# Fitting an antibody to a helix face and a charged loop

How can one antibody cover a nonpolar patch while satisfying the charges around it? This site, on an Hpt domain-containing protein from Bdellovibrio sp., posed that problem with helices bearing aromatic and polar side chains beside a loop carrying both acidic and basic ones.

Target sequence: MSEKIDIPLDARLKYVERRKQDLADCRTAISKLDFKCLERVGHQIKGNATTFGFDELSTIAIEMENQALKKDVEKLKTTLKKFETYLARLK

Starting antibody Fv: VH: EVQLVESGGGLVQPGGSLRLSCAASGFTISNPFIHWVRQAPGKGLEWVAVIFASFDYTAYADSVKGRFTISADTSKNTAYLQMNSLRAEDTAVYYCARDLLGRYGRTAYWGQGTLVTVSS VL: DIQMTQSPSSLSASVGDRVTITCRASQDIYSALAWYQQKPGKAPKLLIYSADNLGSGVPSRFSGSGSGTDFTLTISSLQPEDFATYYCQQRPLSPSTFGQGTKVEIK

Backbone model:
Amino acid sequence: MSEKIDIPLDARLKYVERRKQDLADCRTAISKLDFKCLERVGHQIKGNATTFGFDELSTIAIEMENQALKKDVEKLKTTLKKFETYLARLK
Amino acid sequence: EVQLVESGGGLVQPGGSLRLSCAASGFTISNPFIHWVRQAPGKGLEWVAVIFASFDYTAYADSVKGRFTISADTSKNTAYLQMNSLRAEDTAVYYCARDLLGRYGRTAYWGQGTLVTVSS
Amino acid sequence: DIQMTQSPSSLSASVGDRVTITCRASQDIYSALAWYQQKPGKAPKLLIYSADNLGSGVPSRFSGSGSGTDFTLTISSLQPEDFATYYCQQRPLSPSTFGQGTKVEIK
Repeated sequence: MSEKIDIPLDARLKYVERRKQDLADCRTAISKLDFKCLERVGHQIKGNATTFGFDELSTIAIEMENQALKKDVEKLKTTLKKFETYLARLK
Repeated sequence: EVQLVESGGGLVQPGGSLRLSCAASGFTISNPFIHWVRQAPGKGLEWVAVIFASFDYTAYADSVKGRFTISADTSKNTAYLQMNSLRAEDTAVYYCARDLLGRYGRTAYWGQGTLVTVSS
Repeated sequence: DIQMTQSPSSLSASVGDRVTITCRASQDIYSALAWYQQKPGKAPKLLIYSADNLGSGVPSRFSGSGSGTDFTLTISSLQPEDFATYYCQQRPLSPSTFGQGTKVEIK
């Protein structure tokens, strides 16, 4: 499956590294109850993750955006764990 | 309906500058790969540059590095190619295109092209 | 840079003919090769992506094959609208490069 995706390797690696920074930013945001940051990050990742073949990440981002709109801190903490676990699995 | 429309081509002297525009409709320009590809009269296709604006990724062909800059303005849904220090060999029809790379490569969308002529 | 060499540079054929165009990469590009069709005064049109997958709306008489360095575009029964120039493109390596083109002409 991955060998059928026409994405430059350097673009993919750069994309993943920036998502790791997003995870760190989201952890800071939830500790400060900055729901607008979580909403914005979720919206951005939702918009581009599938282009890189990261369909599960797009699903996680949709959950995060919706939970941030509802200010659901408990679900957001769970979703950030999904985000972390997903990124840790990427090669 | 996905559309890309290039504009800004014209006649320019060697050493001059020109900015090409690629106006997008039917999609948000920041999330796919947007390319510039050129074709000199009677010649083949040459890839020039790519942008993925939402994570600030760009790459350039060696022939244009340092002279051309690709950019995007998401508020206008438009990509640009700033061409500086133009040379006669830059004379070509310039196309913008969506999805020449990436997961969506099964459908590539191209504009109509805009002619750049670099001549004394 | 990766050089893409097409053969032949041009060919003459009749409606109904089977046409084969080859593309050779100077190094391994796996299966990440696209084929484009271009008619005079028009933008290129994607025919084949990832070496052997038909692009959206492309007639089934077009097919692609190959991997590694050697790739083939085949038109099983040439139609009047297929007279055009055909380009291959390697897509995963920077810079992306095109073959020099193959012009298919009416005999």

All structures and outcomes were computed, and none was confirmed by experiment. Numbering ran sequentially along each chain, and binder residues are marked VH or VL.

Initially, VH Phe33, Phe52 and Phe55 gathered around target Phe52, while VL Asp52 and Arg91 paired with target Lys4 and Asp6. Each step altered the best design so far, the template, and was compared with it.

## 1. VH Phe55Trp/Tyr104Asn

VH Phe55 lay against target Ala11, Lys14, Tyr15, Arg18 and Phe52, and VH Tyr104 against target Thr51. The variant ranked far lower, and no reliable pose emerged. Tryptophan may have been too bulky, or asparagine too small to cover the threonine.

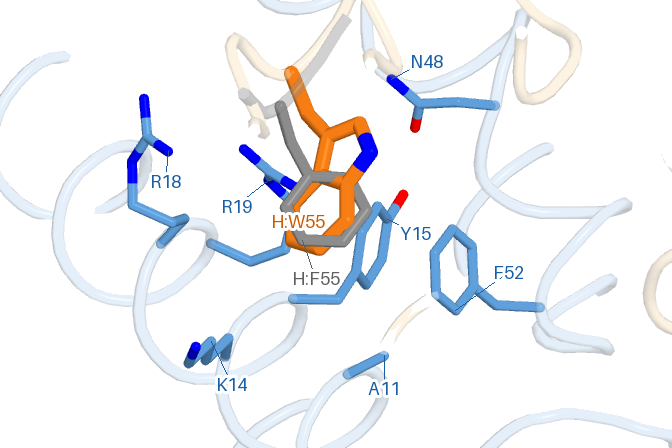
VH Phe55Trp near target Lys14, Tyr15, Arg18 and Phe52, with the old side chain gray, the new one orange and target residues blue. Here and below, any dashes link polar atoms that lie close in one sampled model; some don't hold up in repeat predictions, and the text doesn't count them.

## 2. VH Ser54Asn/Leu101Tyr

VH Ser54 hydrogen-bonded to target Asn48, and VH Leu101 rested on target Pro8. Predicted binding was weaker. Both replacements were larger, so crowding was conceivable, but the model could not place the antibody with confidence.

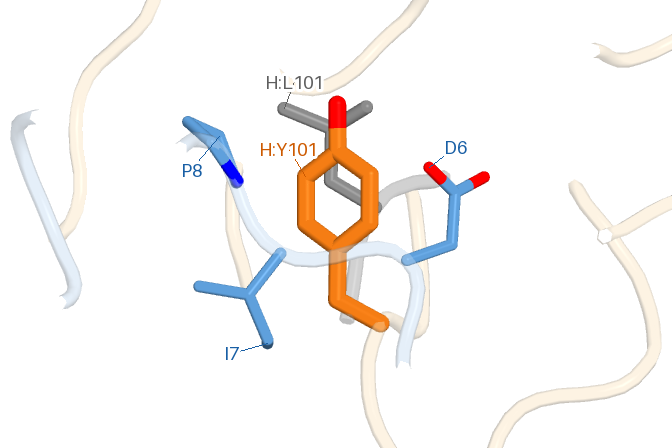
VH Leu101Tyr beside target Asp6, Ile7 and Pro8.

## 3. VH Phe55Asp/Asp56Gln

Alongside the broad contacts of VH Phe55, VH Asp56 only grazed target Lys14 and Arg18. This pair underperformed in silico and gave no dependable pose. Even with basic residues nearby, a carboxylate probably could not replace the ring's nonpolar surface.

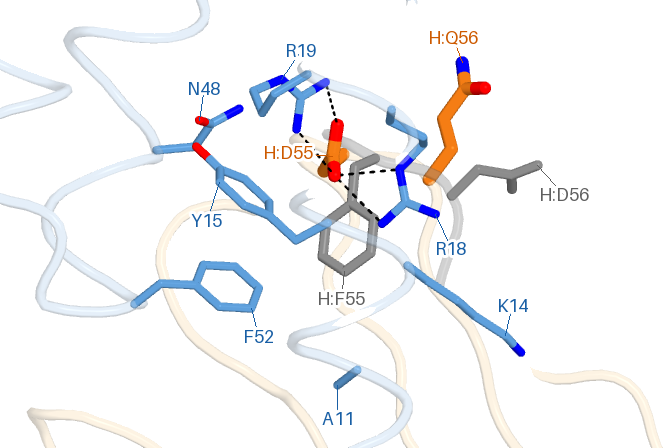
VH Phe55Asp/Asp56Gln with target Lys14, Tyr15, Arg18 and Phe52.

## 4. VL Leu93Arg/Ser94Thr

Neither original residue made lasting contact with the target. The design ranked higher and became the template. VL Thr94 hydrogen-bonded to target Asp10, while VL Arg93 merely brushed target Leu9. The new bond may have helped, although the changes were not tested separately.

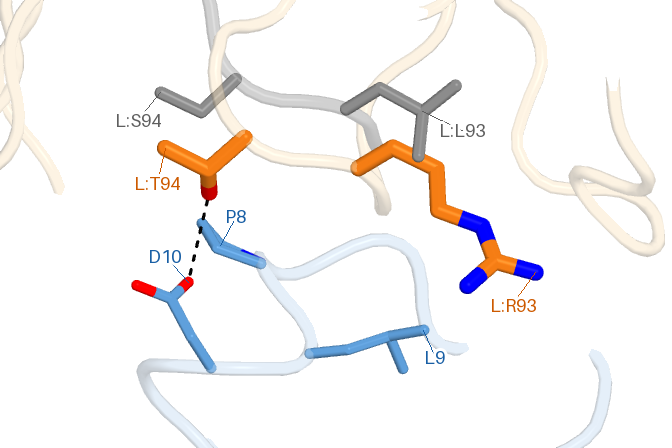
VL Leu93Arg/Ser94Thr near target Pro8, Leu9 and Asp10.

## 5. VL Tyr30Ser/Ala32Ser

VL Tyr30 skimmed target Leu9, and VL Ala32 sat against target Asp6. Predicted binding was essentially unchanged, so the template stayed. Both contacts faded, while VH Arg103 gained a salt bridge to target Glu3. The losses were perhaps minor, or offset by that gain.

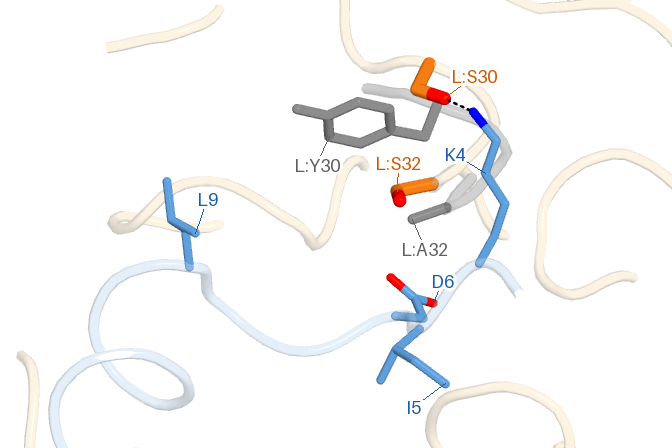
VL Tyr30Ser/Ala32Ser near target Asp6 and Leu9.

## 6. VL Arg91Tyr/Pro92Met

VL Arg91 formed a salt bridge with target Asp6, and VL Pro92 met target Leu9 through packing and a backbone hydrogen bond. The result ranked far lower, without a trustworthy pose. Removing the positive partner of target Asp6 was a plausible cause.

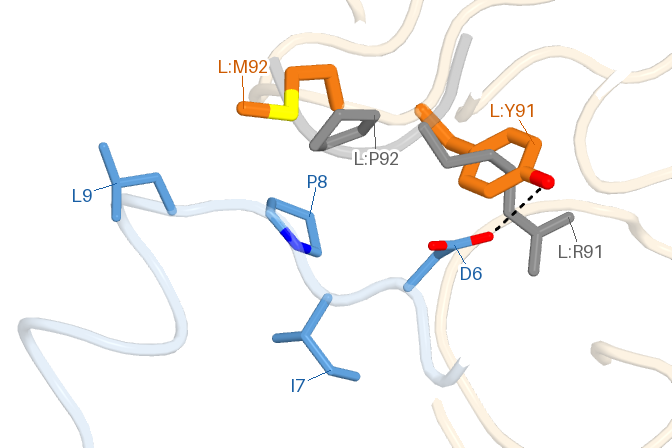
VL Arg91Tyr/Pro92Met along target Asp6 to Leu9.

## 7. VH Asp56Phe, VL Ser50Pro

VH Asp56 lightly touched target Arg18, while VL Ser50 lay against target Lys4 and hydrogen-bonded to its backbone. The variant underperformed in silico. Neither new residue held a contact, and proline's lack of a hydrogen-bond donor may have contributed.

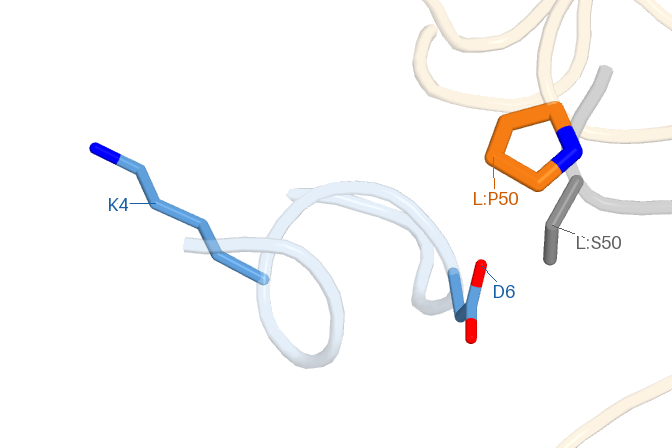
VL Ser50Pro beside target Lys4 and Asp6.

## 8. VH Phe33Tyr, VL Arg93His

VH Phe33 nestled among target Ile7, Pro8, Ala11, Thr51 and Phe52, whereas VL Arg93 just reached target Leu9. Predicted binding weakened. VL His93 stayed marginal, VH Tyr33 kept only glancing contacts, and VH Phe52 left target Asn48. The largely nonpolar pocket seemed unsuited to an added hydroxyl.

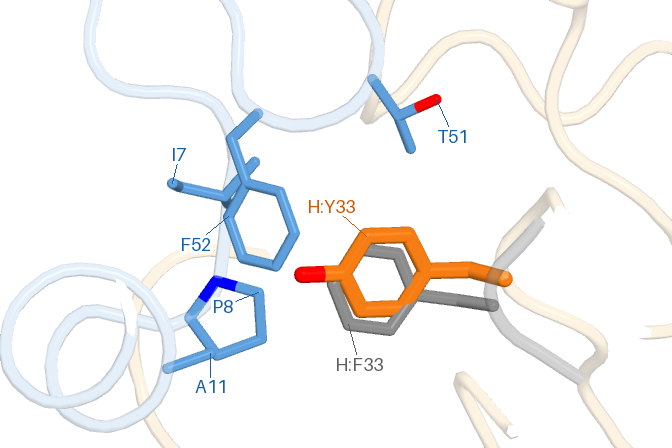
VH Phe33Tyr among target Ile7, Pro8, Ala11, Thr51 and Phe52.

## 9. VH Phe33Tyr, VL Ser50Glu

Here the changes fell on VH Phe33 in its pocket and VL Ser50 at target Lys4. The design ranked far lower and could not be reliably placed. An acid near target Asp6 may have compounded the hydroxyl's cost.

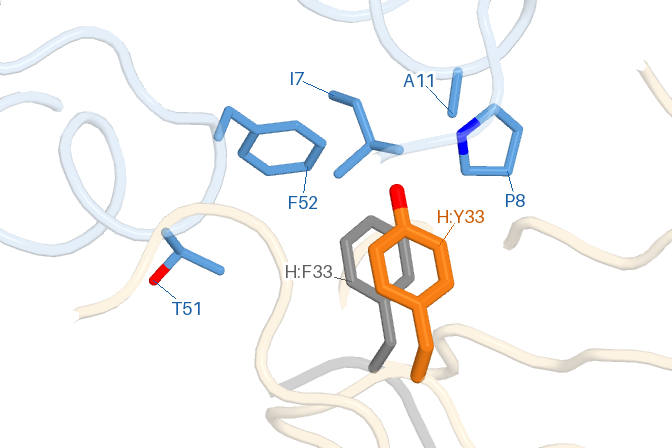
VH Phe33Tyr with target Pro8, Ala11 and Phe52.

## 10. VL Arg91His/Thr94Lys

VL Arg91 paired with target Asp6, and VL Thr94 with target Asp10. The combination underperformed in silico. VL Lys94 made a salt bridge to target Asp10, but VL His91, usually uncharged, only packed against target Asp6. The new ion pair apparently did not repay the lost one.

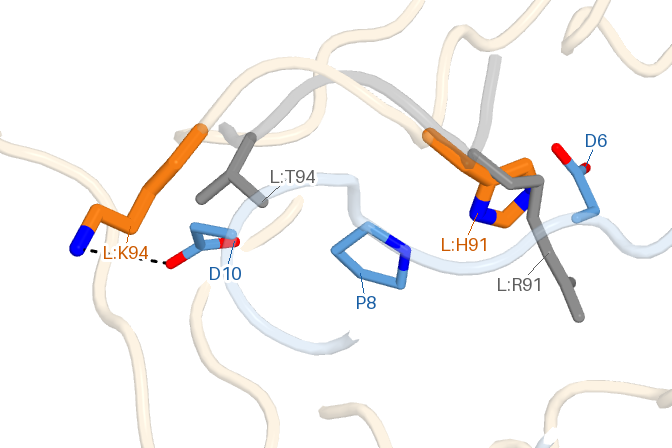
VL Arg91His/Thr94Lys near target Asp6, Pro8 and Asp10.

## 11. VH Arg103Tyr, VL Ser50Tyr

In this template VH Arg103 had no persistent contact, and VL Ser50 held the backbone of target Lys4. The ranking was about level, and neither change was kept. VH Tyr103 covered target Glu3 and Gly53, VL Tyr50 covered target Lys4 and Ile5, and VL Asn53 hydrogen-bonded to that lysine. These gains perhaps just balanced the serine's lost bond.

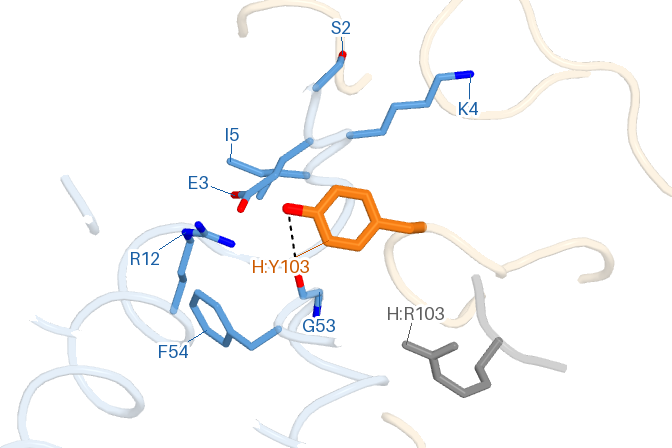
VH Arg103Tyr near target Glu3 and Gly53, with the old binder superimposed on the new pose.

## 12. VL Ser50Arg/Pro92Tyr

VL Ser50 and Pro92 bonded to the backbone of target Lys4 and Leu9, respectively. Predicted binding was stronger, making this the template. Both bonds survived, and VL Arg50 also reached target Asp6, where positive charge plausibly helped. VL Thr94 added contacts with target Pro8 and Asp10, while VH Tyr57 stopped packing on the latter.

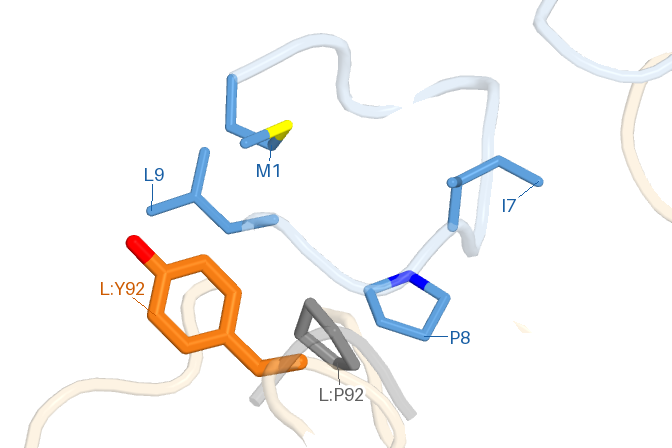
VL Pro92Tyr beside target Ile7, Pro8 and Leu9.

## 13. VH Gly102Ala, VL Tyr92Ile

VH Gly102 had no stable contact at this point, and VL Tyr92 packed and backbone-bonded with target Leu9. The variant ranked lower. VL Ile92 kept both interactions, VH Ala102 grazed target Thr50, Thr51 and Gly53, and VH Phe55 gained contact with target Ala11. These contacts did not explain the decline.

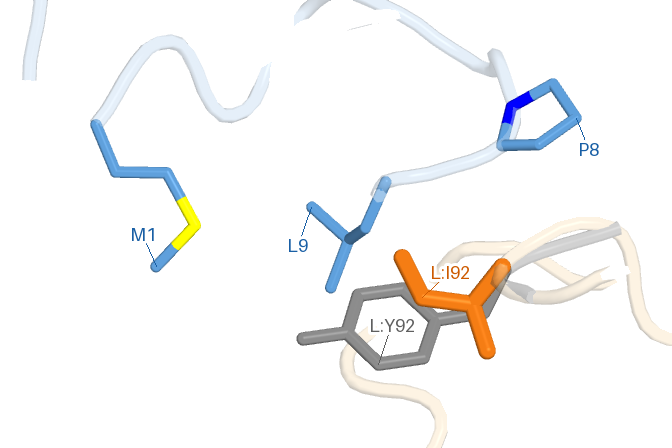
VL Tyr92Ile near target Met1, Pro8 and Leu9.

## 14. VH Leu101Tyr, VL Tyr92Leu

VH Leu101 was now disengaged, while VL Tyr92 lay on target Leu9. Predicted binding was weaker. VH Tyr101 reached target Pro8, and VL Leu92 kept the backbone bond but lost the packing. Tyrosine at VH 101 had also accompanied the decline in step 2, suggesting a poor fit.

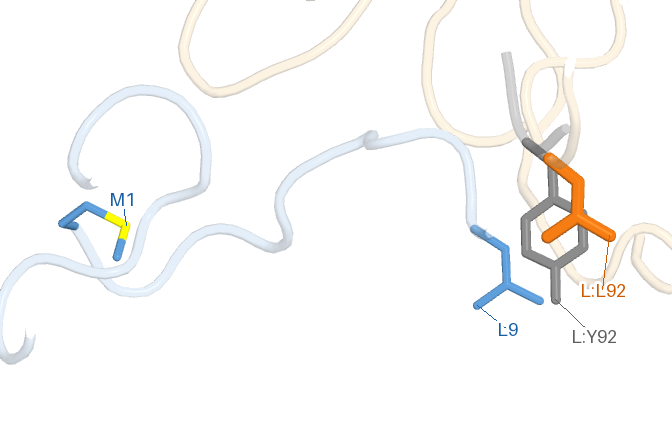
VL Tyr92Leu near target Met1 and Leu9.

## 15. VH Pro32Tyr, VL Tyr92Asp

VH Pro32 lacked a steady partner, and VL Tyr92 held target Leu9. This design outperformed the template in silico and replaced it. Yet VH Tyr32 only brushed target Thr51, and VL Asp92 only skimmed target Ile7, Pro8 and Leu9.

Elsewhere, VH Tyr57 regained packing on target Asp10, VH Leu101 on target Pro8, and VH Gly102 its backbone bond to target Asp6. VL Arg50 lost its backbone bond to target Lys4, and VL Thr94 loosened from target Asp10. The benefit may therefore have been indirect, through a reseating that favored VH.

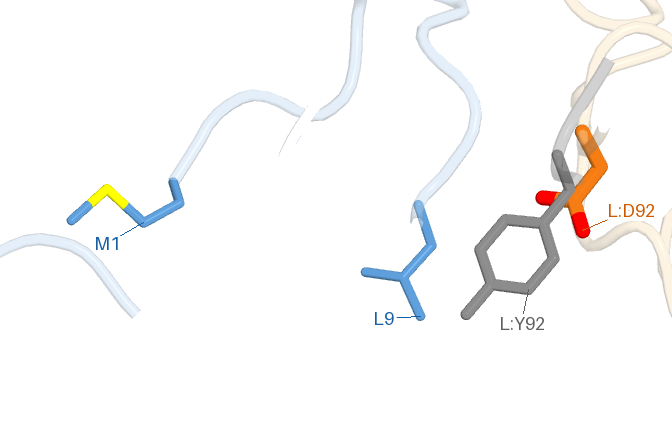
VL Tyr92Asp near target Met1 and Leu9.

## 16. VH Tyr57Phe, VL Arg50Ser

VH Tyr57 hydrogen-bonded to target Asp10 and packed on it and Ala11, while VL Arg50 now formed a salt bridge with target Asp6. Predicted binding was much weaker. VH Phe57 retained only target Ala11, and VL Ser50 made no lasting contact. Depriving two target carboxylates of partners was the likely cost.

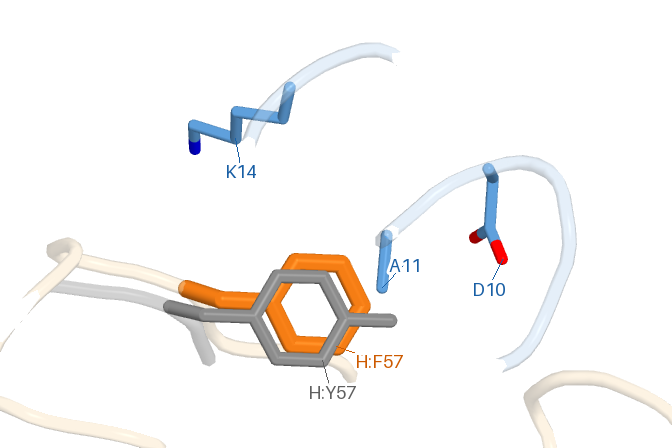
VH Tyr57Phe beside target Asp10, Ala11 and Lys14.

## 17. VH Asp56Gly, VL Arg50Ser

VH Asp56 and VL Arg50 formed salt bridges with target Arg18 and Asp6, respectively. The variant ranked far lower. VH Gly56 and VL Ser50 offered hydrogen bonds to the same partners, and VH Asn31 lost its packing on target Asn48. Neutral bonds seemed poor substitutes for the two ion pairs.

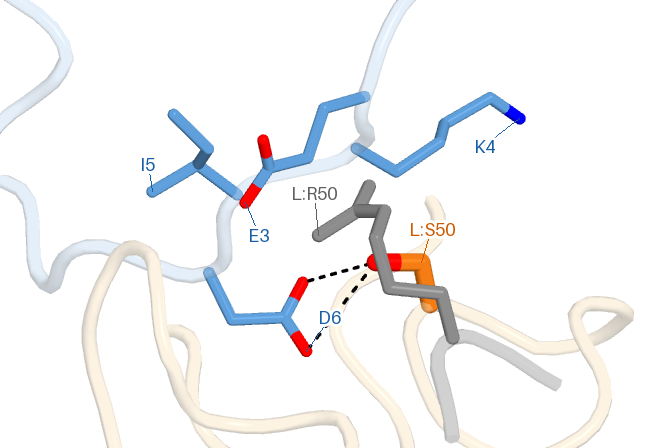
VL Arg50Ser along target Glu3 to Asp6.

## What the predictions favored

The best design came from step 15 and carried VH Pro32Tyr and VL Ser50Arg/Pro92Asp/Leu93Arg/Ser94Thr. It ranked far higher than the start, with a moderately confident modelled interface.

Final antibody Fv: VH: EVQLVESGGGLVQPGGSLRLSCAASGFTISNYFIHWVRQAPGKGLEWVAVIFASFDYTAYADSVKGRFTISADTSKNTAYLQMNSLRAEDTAVYYCARDLLGRYGRTAYWGQGTLVTVSS VL: DIQMTQSPSSLSASVGDRVTITCRASQDIYSALAWYQQKPGKAPKLLIYRADNLGSGVPSRFSGSGSGTDFTLTISSLQPEDFATYYCQQRDRTPSTFGQGTKVEIK

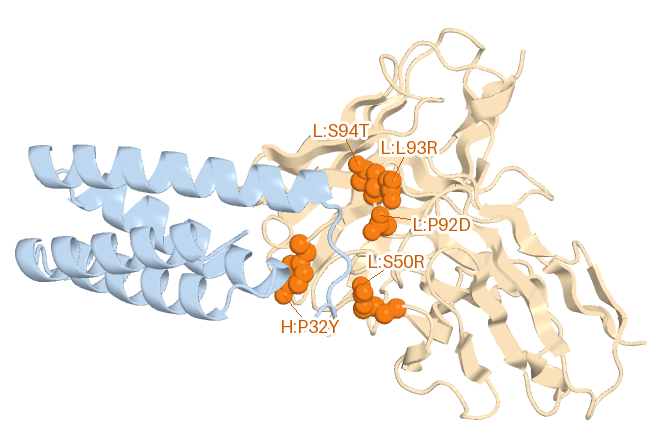
The final complex, with the target pale blue, the binder pale orange and side chains differing from the start as orange spheres.

Because changes came in pairs, each preference remained an inference. The predictions favored phenylalanines at VH 33, 52 and 55 around target Phe52, with leucine at VH 101 against target Pro8. Around that core they favored matched polar partners: arginines at VL 50 and 91 for target Asp6, the VH Tyr57 hydroxyl for target Asp10, and VH Asp56 for target Arg18. VH Asn31 and Ser54 supplied hydrogen bonds at target Gly47 and Asn48, and VH Gly102 a backbone bond at target Asp6. VH Arg103 paired with target Asp55, though it appeared replaceable in an earlier template.

The predictions argued against a hydroxyl at VH 33, tryptophan or aspartate at VH 55, tyrosine at VH 101, and proline or glutamate at VL 50. Above all, they disfavored taking either arginine away from target Asp6.